User: The target is a NIPSNAP family protein from Actinomycetes: MFYEIRRENGFPGKGDDLARSMADQVIPVHEANGMTVLGSFRIPDEDAVVWIRRFTSVAEKVEILEAVHESAEWQGIEEAVAGVVKNSETTRLEALPGSALQ

The starting nanobody, numbered sequentially along its chain: QVQLQESGGGLVQAGGSLRLSCAASGRDLSTHDNGWFRQAPGKEREFVAAIYWYFDITNYADSVKGRFTISRDNAKNTVYLQMNSLKPEDTAVYYCAADPGRGRTREYAYWGQGTQVTVSS

A model of the two together, with the target as the first chain:
Amino acid sequence: MFYEIRRENGFPGKGDDLARSMADQVIPVHEANGMTVLGSFRIPDEDAVVWIRRFTSVAEKVEILEAVHESAEWQGIEEAVAGVVKNSETTRLEALPGSALQ
Amino acid sequence: QVQLQESGGGLVQAGGSLRLSCAASGRDLSTHDNGWFRQAPGKEREFVAAIYWYFDITNYADSVKGRFTISRDNAKNTVYLQMNSLKPEDTAVYYCAADPGRGRTREYAYWGQGTQVTVSS
Repeated sequence: MFYEIRRENGFPGKGDDLARSMADQVIPVHEANGMTVLGSFRIPDEDAVVWIRRFTSVAEKVEILEAVHESAEWQGIEEAVAGVVKNSETTRLEALPGSALQ
Repeated sequence: QVQLQESGGGLVQAGGSLRLSCAASGRDLSTHDNGWFRQAPGKEREFVAAIYWYFDITNYADSVKGRFTISRDNAKNTVYLQMNSLKPEDTAVYYCAADPGRGRTREYAYWGQGTQVTVSS
């Protein structure tokens, strides 16, 4: 089991549009395809959103993301997402001893 | 419109390695899905590998899994195919492809002219 923090970097001035797209479209499509999302956050004063995901294995991550990519829902939003997301960064995380998330 | 130019092909002995590059101009690949395909003489073009503009995963044909690695450097607007443990059956013209990820189907809209890879036994 592992976690990821993913940062979505929006185009300049698109932070509000990015946050709406993430909350209303991108994250729901991922959850509908079986992803466990622990939280999502707008970074104040930046055009950026971070969200935290949990996977049981790398194989599960690949299966979920392939399912999202192939879904009609993703294909229907992909152009709008490309209009607000400039690039993204994902960091693998493992829980520290005593973390509330294990 | 996107223009794609492959490089890095050549002659190599079985067991060897090559790295193919696909440089793009005209548009930024950071919002495109990218793929590598190959075509041997007398055969149909076949899928080799894909990398996606949004998702941090890759996909491979079964015949190349564990031997080939697709990657992308968005700063250089370039997609790579690292080919290890090459076999004579990998001999083909390799094509780079790109498709804008804006609700299009799986058909790739843009193709390079190809680079020859020849693996001698």

Expert: All structures and outcomes here are computed by a model, so they are plausible but untested.

User: What is the expected outcome of a nanobody mutant with methionine in place of Tyr52, phenylalanine for Tyr54, serine for Asp56 and aspartate for Gly101?

Expert: Probably greatly diminished binding, with no reliable placement on the target. In CDR2, Tyr54 hydrogen-bonds to target Glu8, and Asp56 pairs with target Arg53 and Lys61. Losing that hydroxyl and that charge may matter, though four changes share the blame.

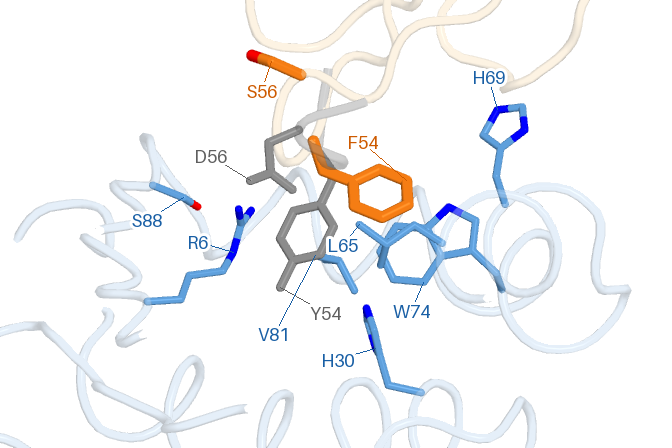
Phenylalanine 54 and serine 56, overlaid on the earlier pose near target Arg6 and Trp74, with old side chains gray, new ones orange and target residues blue. In every panel, a dashed line is a polar contact in that particular model; a bond that most other predictions lack is treated as absent in the text.

User: Is asparagine in place of Tyr54, with tyrosine for Phe55, an upgrade or a downgrade?

Expert: A steep predicted downgrade, without a dependable pose. Asparagine is probably too small to replace Tyr54 against target Val26, Trp74 and Val81. The added hydroxyl may also fit poorly where Phe55 meets target Leu65 and Val68.

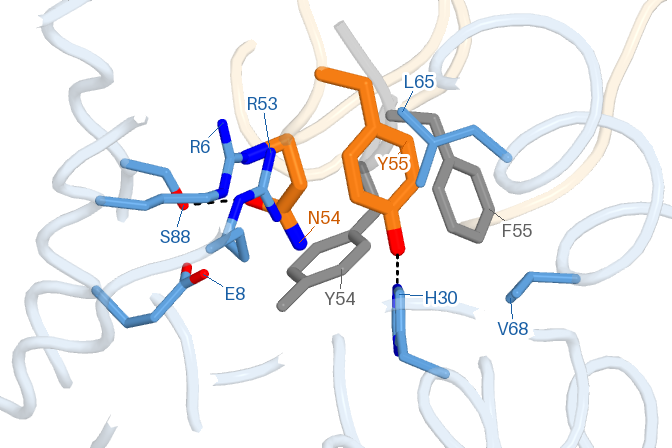
Asparagine 54 and tyrosine 55 near target Arg6, Glu8 and Leu65.

User: Give me a call on methionine in place of Asn34 and proline for Thr105: keep, cut or indifferent?

Expert: Keep; predicted binding improves, and this becomes the working design. Neither position touches the target consistently before or after, so contacts don't explain the gain. Proline might stiffen CDR3.

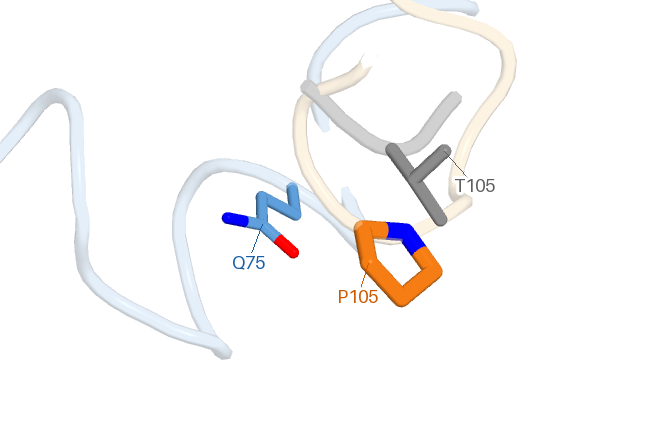
Proline 105 near target Gln75.

User: With glycine in place of Arg102 and proline for Arg104, how well does it bind?

Expert: Probably far less well, and the model cannot settle on a pose. In the working design, Arg102 has no stable partner and Arg104 only grazes target Gln75. Altered CDR3 shape or charge could be responsible.

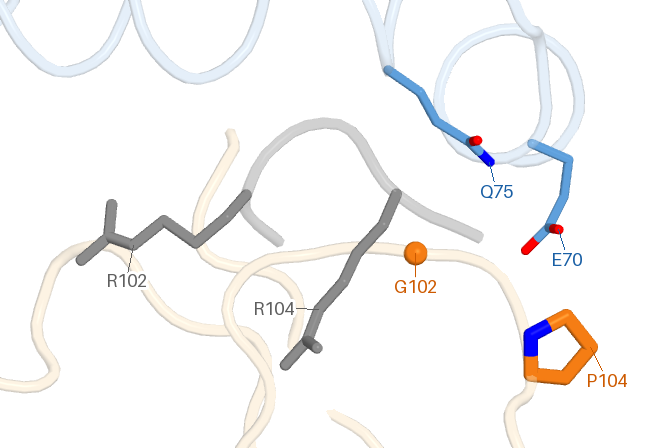
Glycine 102 and proline 104, overlaid on the earlier pose near target Glu70 and Gln75.

User: Would asparagine in place of Tyr54, leucine for Ile57 and aspartate for Asn59 outcompete the working design?

Expert: No, it is predicted to lose badly, with no convincing pose. Removing the Tyr54 ring is again the suspect. However, Ile57 lies against target Val62, Leu65 and Glu66, and aspartate 59 could bring a like charge near Glu66.

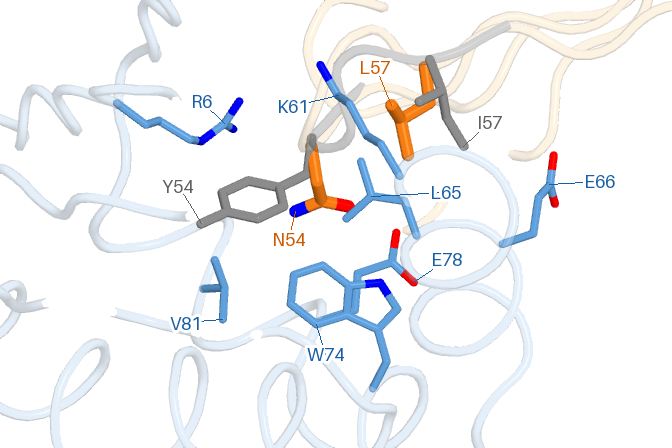
Asparagine 54 and leucine 57, overlaid on the earlier pose near target Arg6, Leu65 and Trp74.

User: Should glutamate in place of Asp33, threonine for Tyr52 and leucine for Asn59 bind worse?

Expert: Yes, the prediction is worse. Glutamate preserves the hydrogen bond to target His69, and leucine settles against target Glu66. But threonine hardly reaches His69, which the tyrosine ring rested on, and binder Asp56 loses its salt bridge to target Arg53.

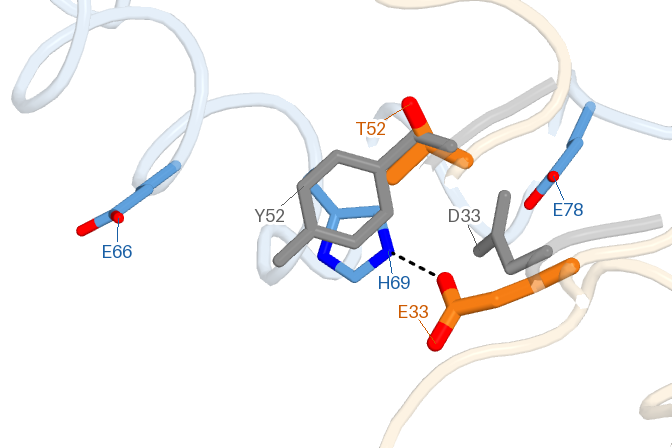
Glutamate 33 and threonine 52 near target Glu66, His69 and Glu78.

User: What should I expect from asparagine in place of Tyr52 and isoleucine for Phe55?

Expert: Probably much weaker binding. Asparagine hydrogen-bonds to target His69, but isoleucine retains only Leu65 and Trp74 of the target residues under Phe55, losing Val68 and His69. The pose shifts, breaking the Asp33 bond to His69 and swapping Asp56 from target Lys61 to Arg6. This surface seems to prefer broad rings.

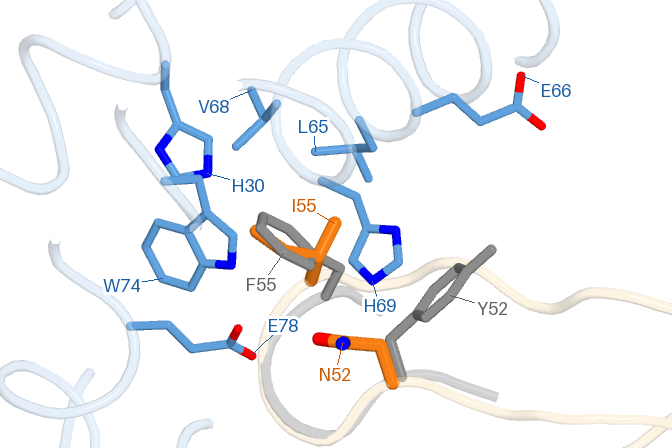
Asparagine 52 and isoleucine 55 near target Leu65, His69 and Trp74.

User: Upgrade or downgrade: asparagine in place of Asp33, glutamate for Tyr54, arginine for Asp56 and lysine for Arg106?

Expert: A predicted downgrade, in a different pose. Glutamate 54 pairs with target Arg6 and Arg53 but leaves the hydrophobic pocket. Arginine 56 trades salt bridges for a bond to target His69, which positions 33 and 106 no longer touch. The new charge pairs apparently fail to compensate.

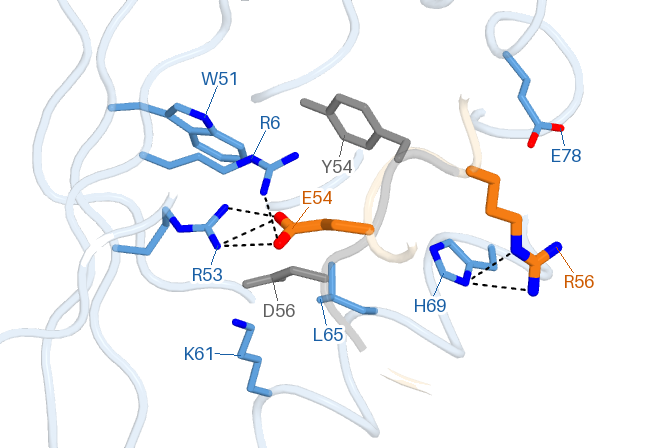
Glutamate 54 and arginine 56 near target Arg6, Arg53 and His69.

User: What's your call on leucine in place of Ile57, arginine for Asp99 and proline for Gly101?

Expert: Keep; computed binding improves, making this the working design. Leucine preserves isoleucine's contacts. Position 99, previously unpartnered, forms a salt bridge with target Glu78. Proline 101 lies against target Glu78 and Ala82 and makes a backbone hydrogen bond with Glu79, while Pro105 now reaches target Glu70 and Gln75. A better-seated CDR3 plausibly outweighs Asp56 losing target Arg53.

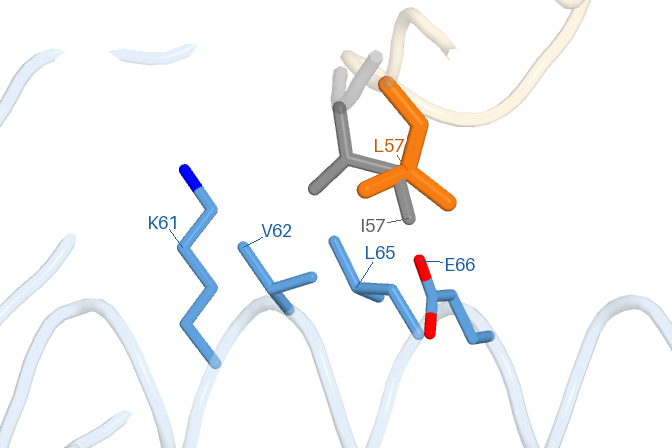
Leucine 57 near target Val62, Leu65 and Glu66.

User: How well does it bind with arginine in place of Leu57, methionine for Arg99, alanine for Pro101 and lysine for Gly103?

Expert: Probably far less well. Methionine forfeits the salt bridge to target Glu78, and alanine loses proline's contacts with Ala82 and Glu79. Arginine 57 bonds to target His69 but leaves Val62, while lysine merely brushes the surface. Much of the recent CDR3 grip is undone.

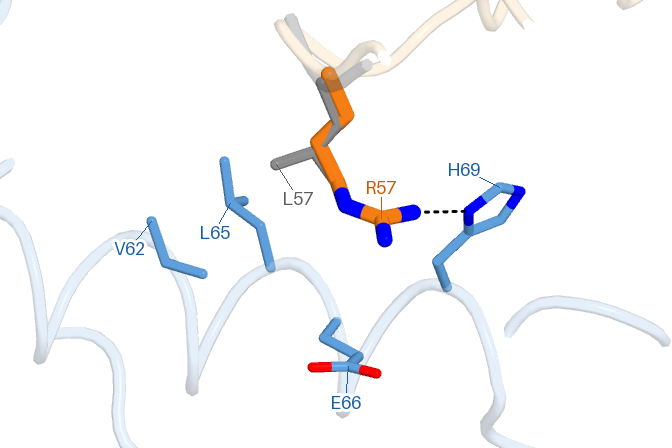
Arginine 57 near target Val62, Glu66 and His69.

User: Would glycine in place of Arg102 and proline for Arg104 outcompete the present working design?

Expert: Plausibly not; they are predicted to be evenly matched, so the working design stays. Salt bridging from Arg102 to target Glu79 disappears, as does the Pro101 backbone bond, but glycine's backbone bonds to target Glu78. Position 104 still just skims target Gln75. This pair was very costly earlier, so Arg99 and Pro101 may now be steadying the loop.

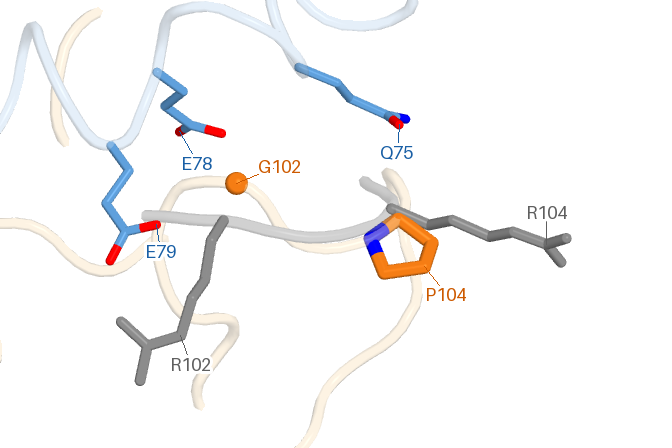
Glycine 102 and proline 104 near target Gln75, Glu78 and Glu79.

User: Should tyrosine in place of Ser30, phenylalanine for Tyr52, methionine for Phe55 and isoleucine for Arg106 bind worse?

Expert: Yes, it is modelled as worse. Positions 52 and 55 keep their partners, and tyrosine 30 adds contacts with target Lys86, Asn87 and Ser88. However, isoleucine cannot replace the salt bridge from Arg106 to target Glu70, and Pro105 loses its contacts too. A loosened CDR3 may explain the drop.

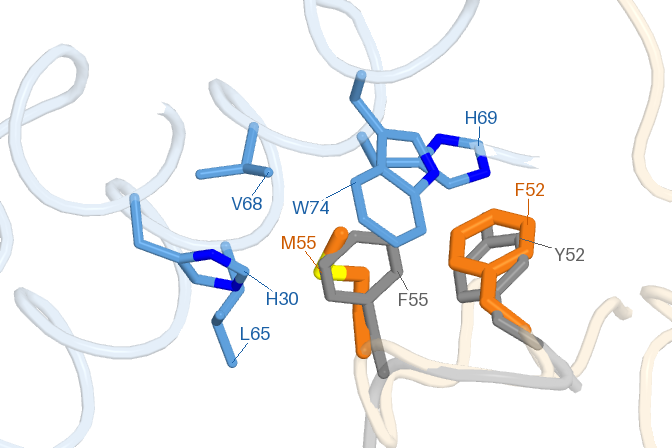
Phenylalanine 52 and methionine 55 near target Leu65, His69 and Trp74.

User: What is the expected outcome of glutamate in place of Asp56 and histidine for Arg106?

Expert: Probably unchanged binding, so neither is adopted. Glutamate keeps the salt bridge to target Lys61 and adds a hydrogen bond to Thr90. Histidine holds target Glu70 by a hydrogen bond rather than a salt bridge, though Pro105 slips off it. Both seem to preserve the essential polar roles.

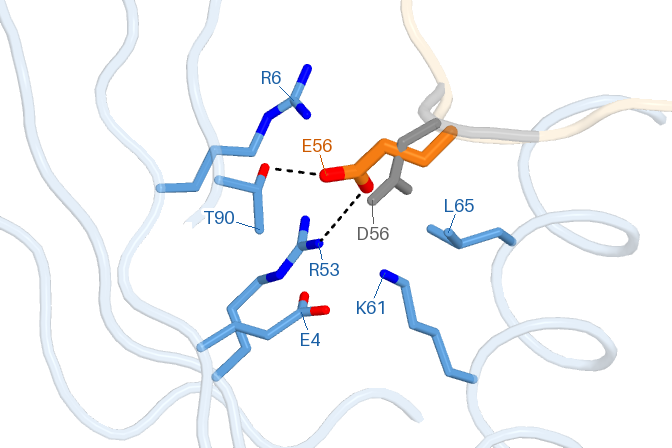
Glutamate 56 near target Glu4, Lys61 and Thr90.

User: Is phenylalanine in place of Tyr52, valine for Trp53 and serine for both Arg99 and Arg102 an upgrade or a downgrade?

Expert: A major predicted downgrade, with no trustworthy pose. Trp53 hydrogen-bonds to target Glu78 and covers Val81, Ala82 and Val85, a reach valine cannot match. The serines also remove the charges that pair with target Glu78 and Glu79. Either loss could be decisive.

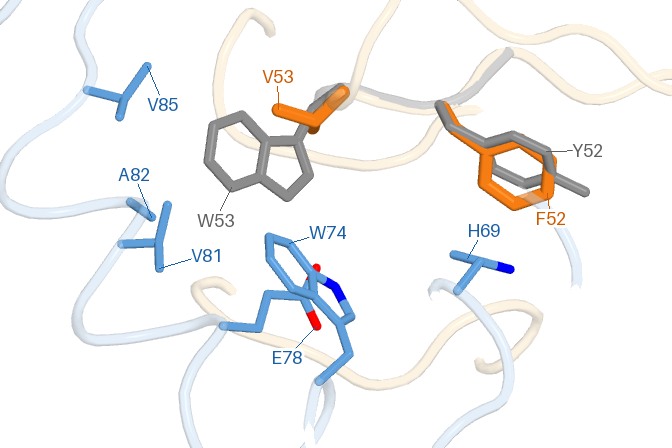
Phenylalanine 52 and valine 53, overlaid on the earlier pose near target His69, Glu78 and Val81.

User: Keep, cut or indifferent: asparagine in place of Thr31, glycine for Arg102, arginine for Gly103 and asparagine for Ala109?

Expert: Keep; modelled binding improves, and this is the new working design. Position 31 still rests on target Ala82, and 109 stays out of contact. Glycine again trades the target Glu79 salt bridge for a backbone bond to Glu78. Arginine 103 only brushes target Gln75 and Glu78, though its charge may suit this acidic stretch. The contacts leave the gain largely unexplained.

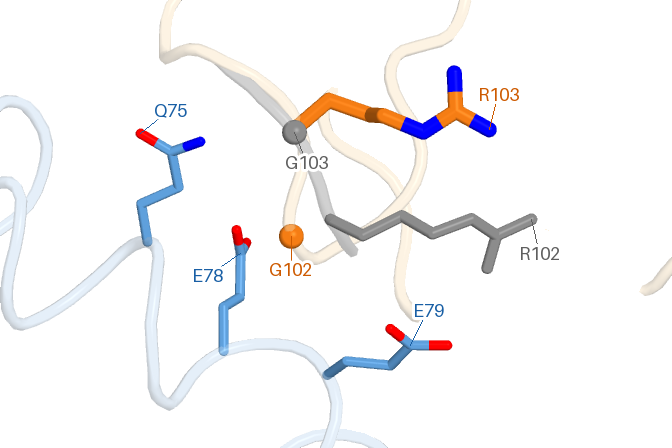
Glycine 102 and arginine 103 near target Gln75, Glu78 and Glu79.

User: After tyrosine in place of Asp33, leucine for Tyr54, alanine for Pro101 and lysine for Arg103, how well does it bind?

Expert: Probably much less well. Leucine keeps the backbone bond to target Arg6 and touches Trp74, but loses Glu8 and the pocket's valines, suggesting hydrophobicity alone is insufficient. Position 33 stops bonding to target His69, alanine loses target Ala82, and Arg99 lets go of target Glu78.

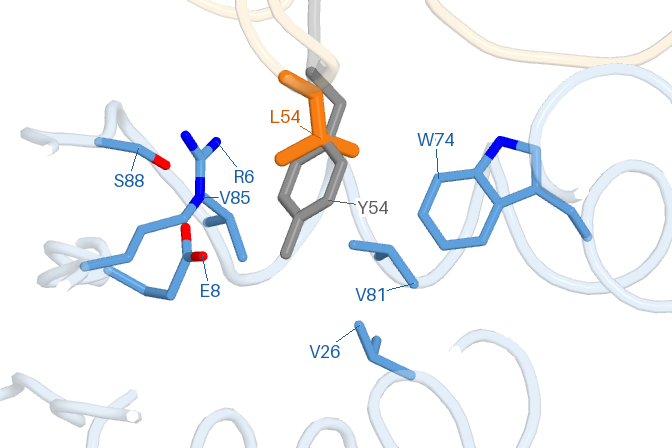
Leucine 54 near target Arg6, Glu8, Val26 and Trp74.

User: Would arginine in place of Tyr54, asparagine for Pro101, histidine for Gly102 and tyrosine for Pro105 outcompete the working design?

Expert: No, it is expected to lose heavily, and its placement is uncertain. Arginine would put a positive charge in a largely hydrophobic pocket beside target Arg6. The other substitutions replace CDR3 residues that touch target Glu70, Glu78 and Ala82, and may reshape the loop.

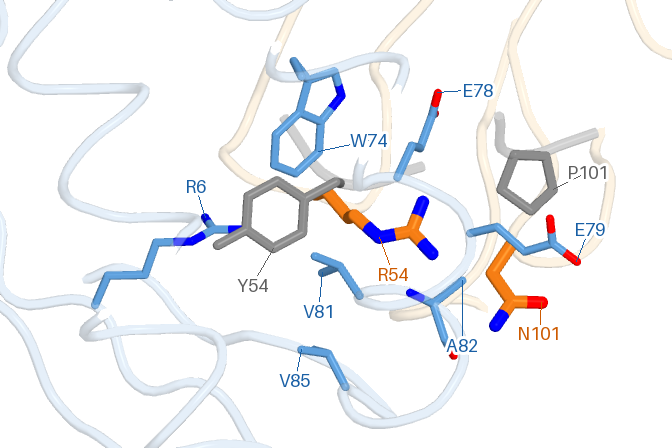
Arginine 54 and asparagine 101, overlaid on the earlier pose near target Arg6, Trp74 and Glu78.

User: Should glycine in place of Asp33, aspartate for Tyr54 and asparagine for Asp56 bind worse?

Expert: Yes, far worse by prediction, with no credible pose. The mutant removes the side chain bonded to target His69, the ring filling the pocket and the charge paired with target Lys61. Aspartate 54 might also repel target Glu8.

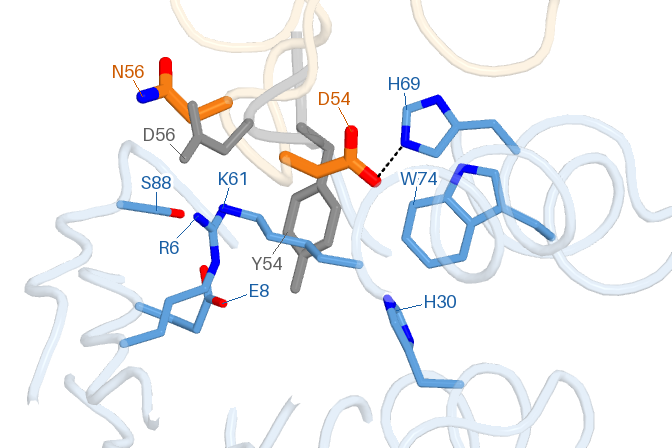
Aspartate 54 and asparagine 56, overlaid on the earlier pose near target Arg6, Glu8 and Lys61.

User: Which design comes out best, and what does this target want?

Expert: The best carries Asn31, Met34, Leu57, Arg99, Pro101, Gly102, Arg103, Pro105 and Asn109. It has a confidently modelled interface and is predicted to bind far better than the starting nanobody: QVQLQESGGGLVQAGGSLRLSCAASGRDLSNHDMGWFRQAPGKEREFVAAIYWYFDLTNYADSVKGRFTISRDNAKNTVYLQMNSLKPEDTAVYYCAARPPGRRPREYNYWGQGTQVTVSS

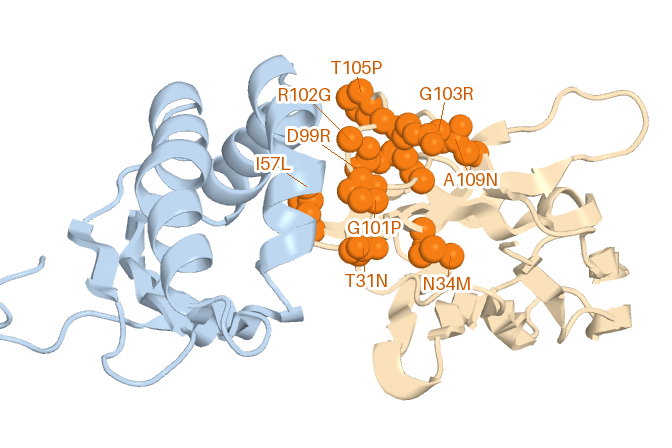
The final complex, target pale blue and binder pale orange, with side chains that differ from the start as orange spheres.

The predictions favor an aromatic CDR2. Tyr54 fills the pocket of target Val26, Trp74, Val81 and Val85 while hydrogen-bonding to Glu8 and, through its backbone, Arg6. Every mutant replacing it fares worse, though always alongside other changes. Tyr52 rests on target His69, Trp53 on Glu78, Val81 and Ala82, and Phe55 on Leu65, Val68, His69 and Trp74.

Around that core, they favor leucine or isoleucine at 57, an acid at 56 for target Lys61, and Asp33 bonding to target His69. In CDR3, they favor Arg99 for target Glu78, arginine or histidine at 106 for target Glu70, and prolines at 101 and 105, with glycine tolerated at 102 once Arg99 and Pro101 are present. They disfavor shrinking the CDR2 rings, putting a charge at 54, and removing the partners of Glu70 and Glu78.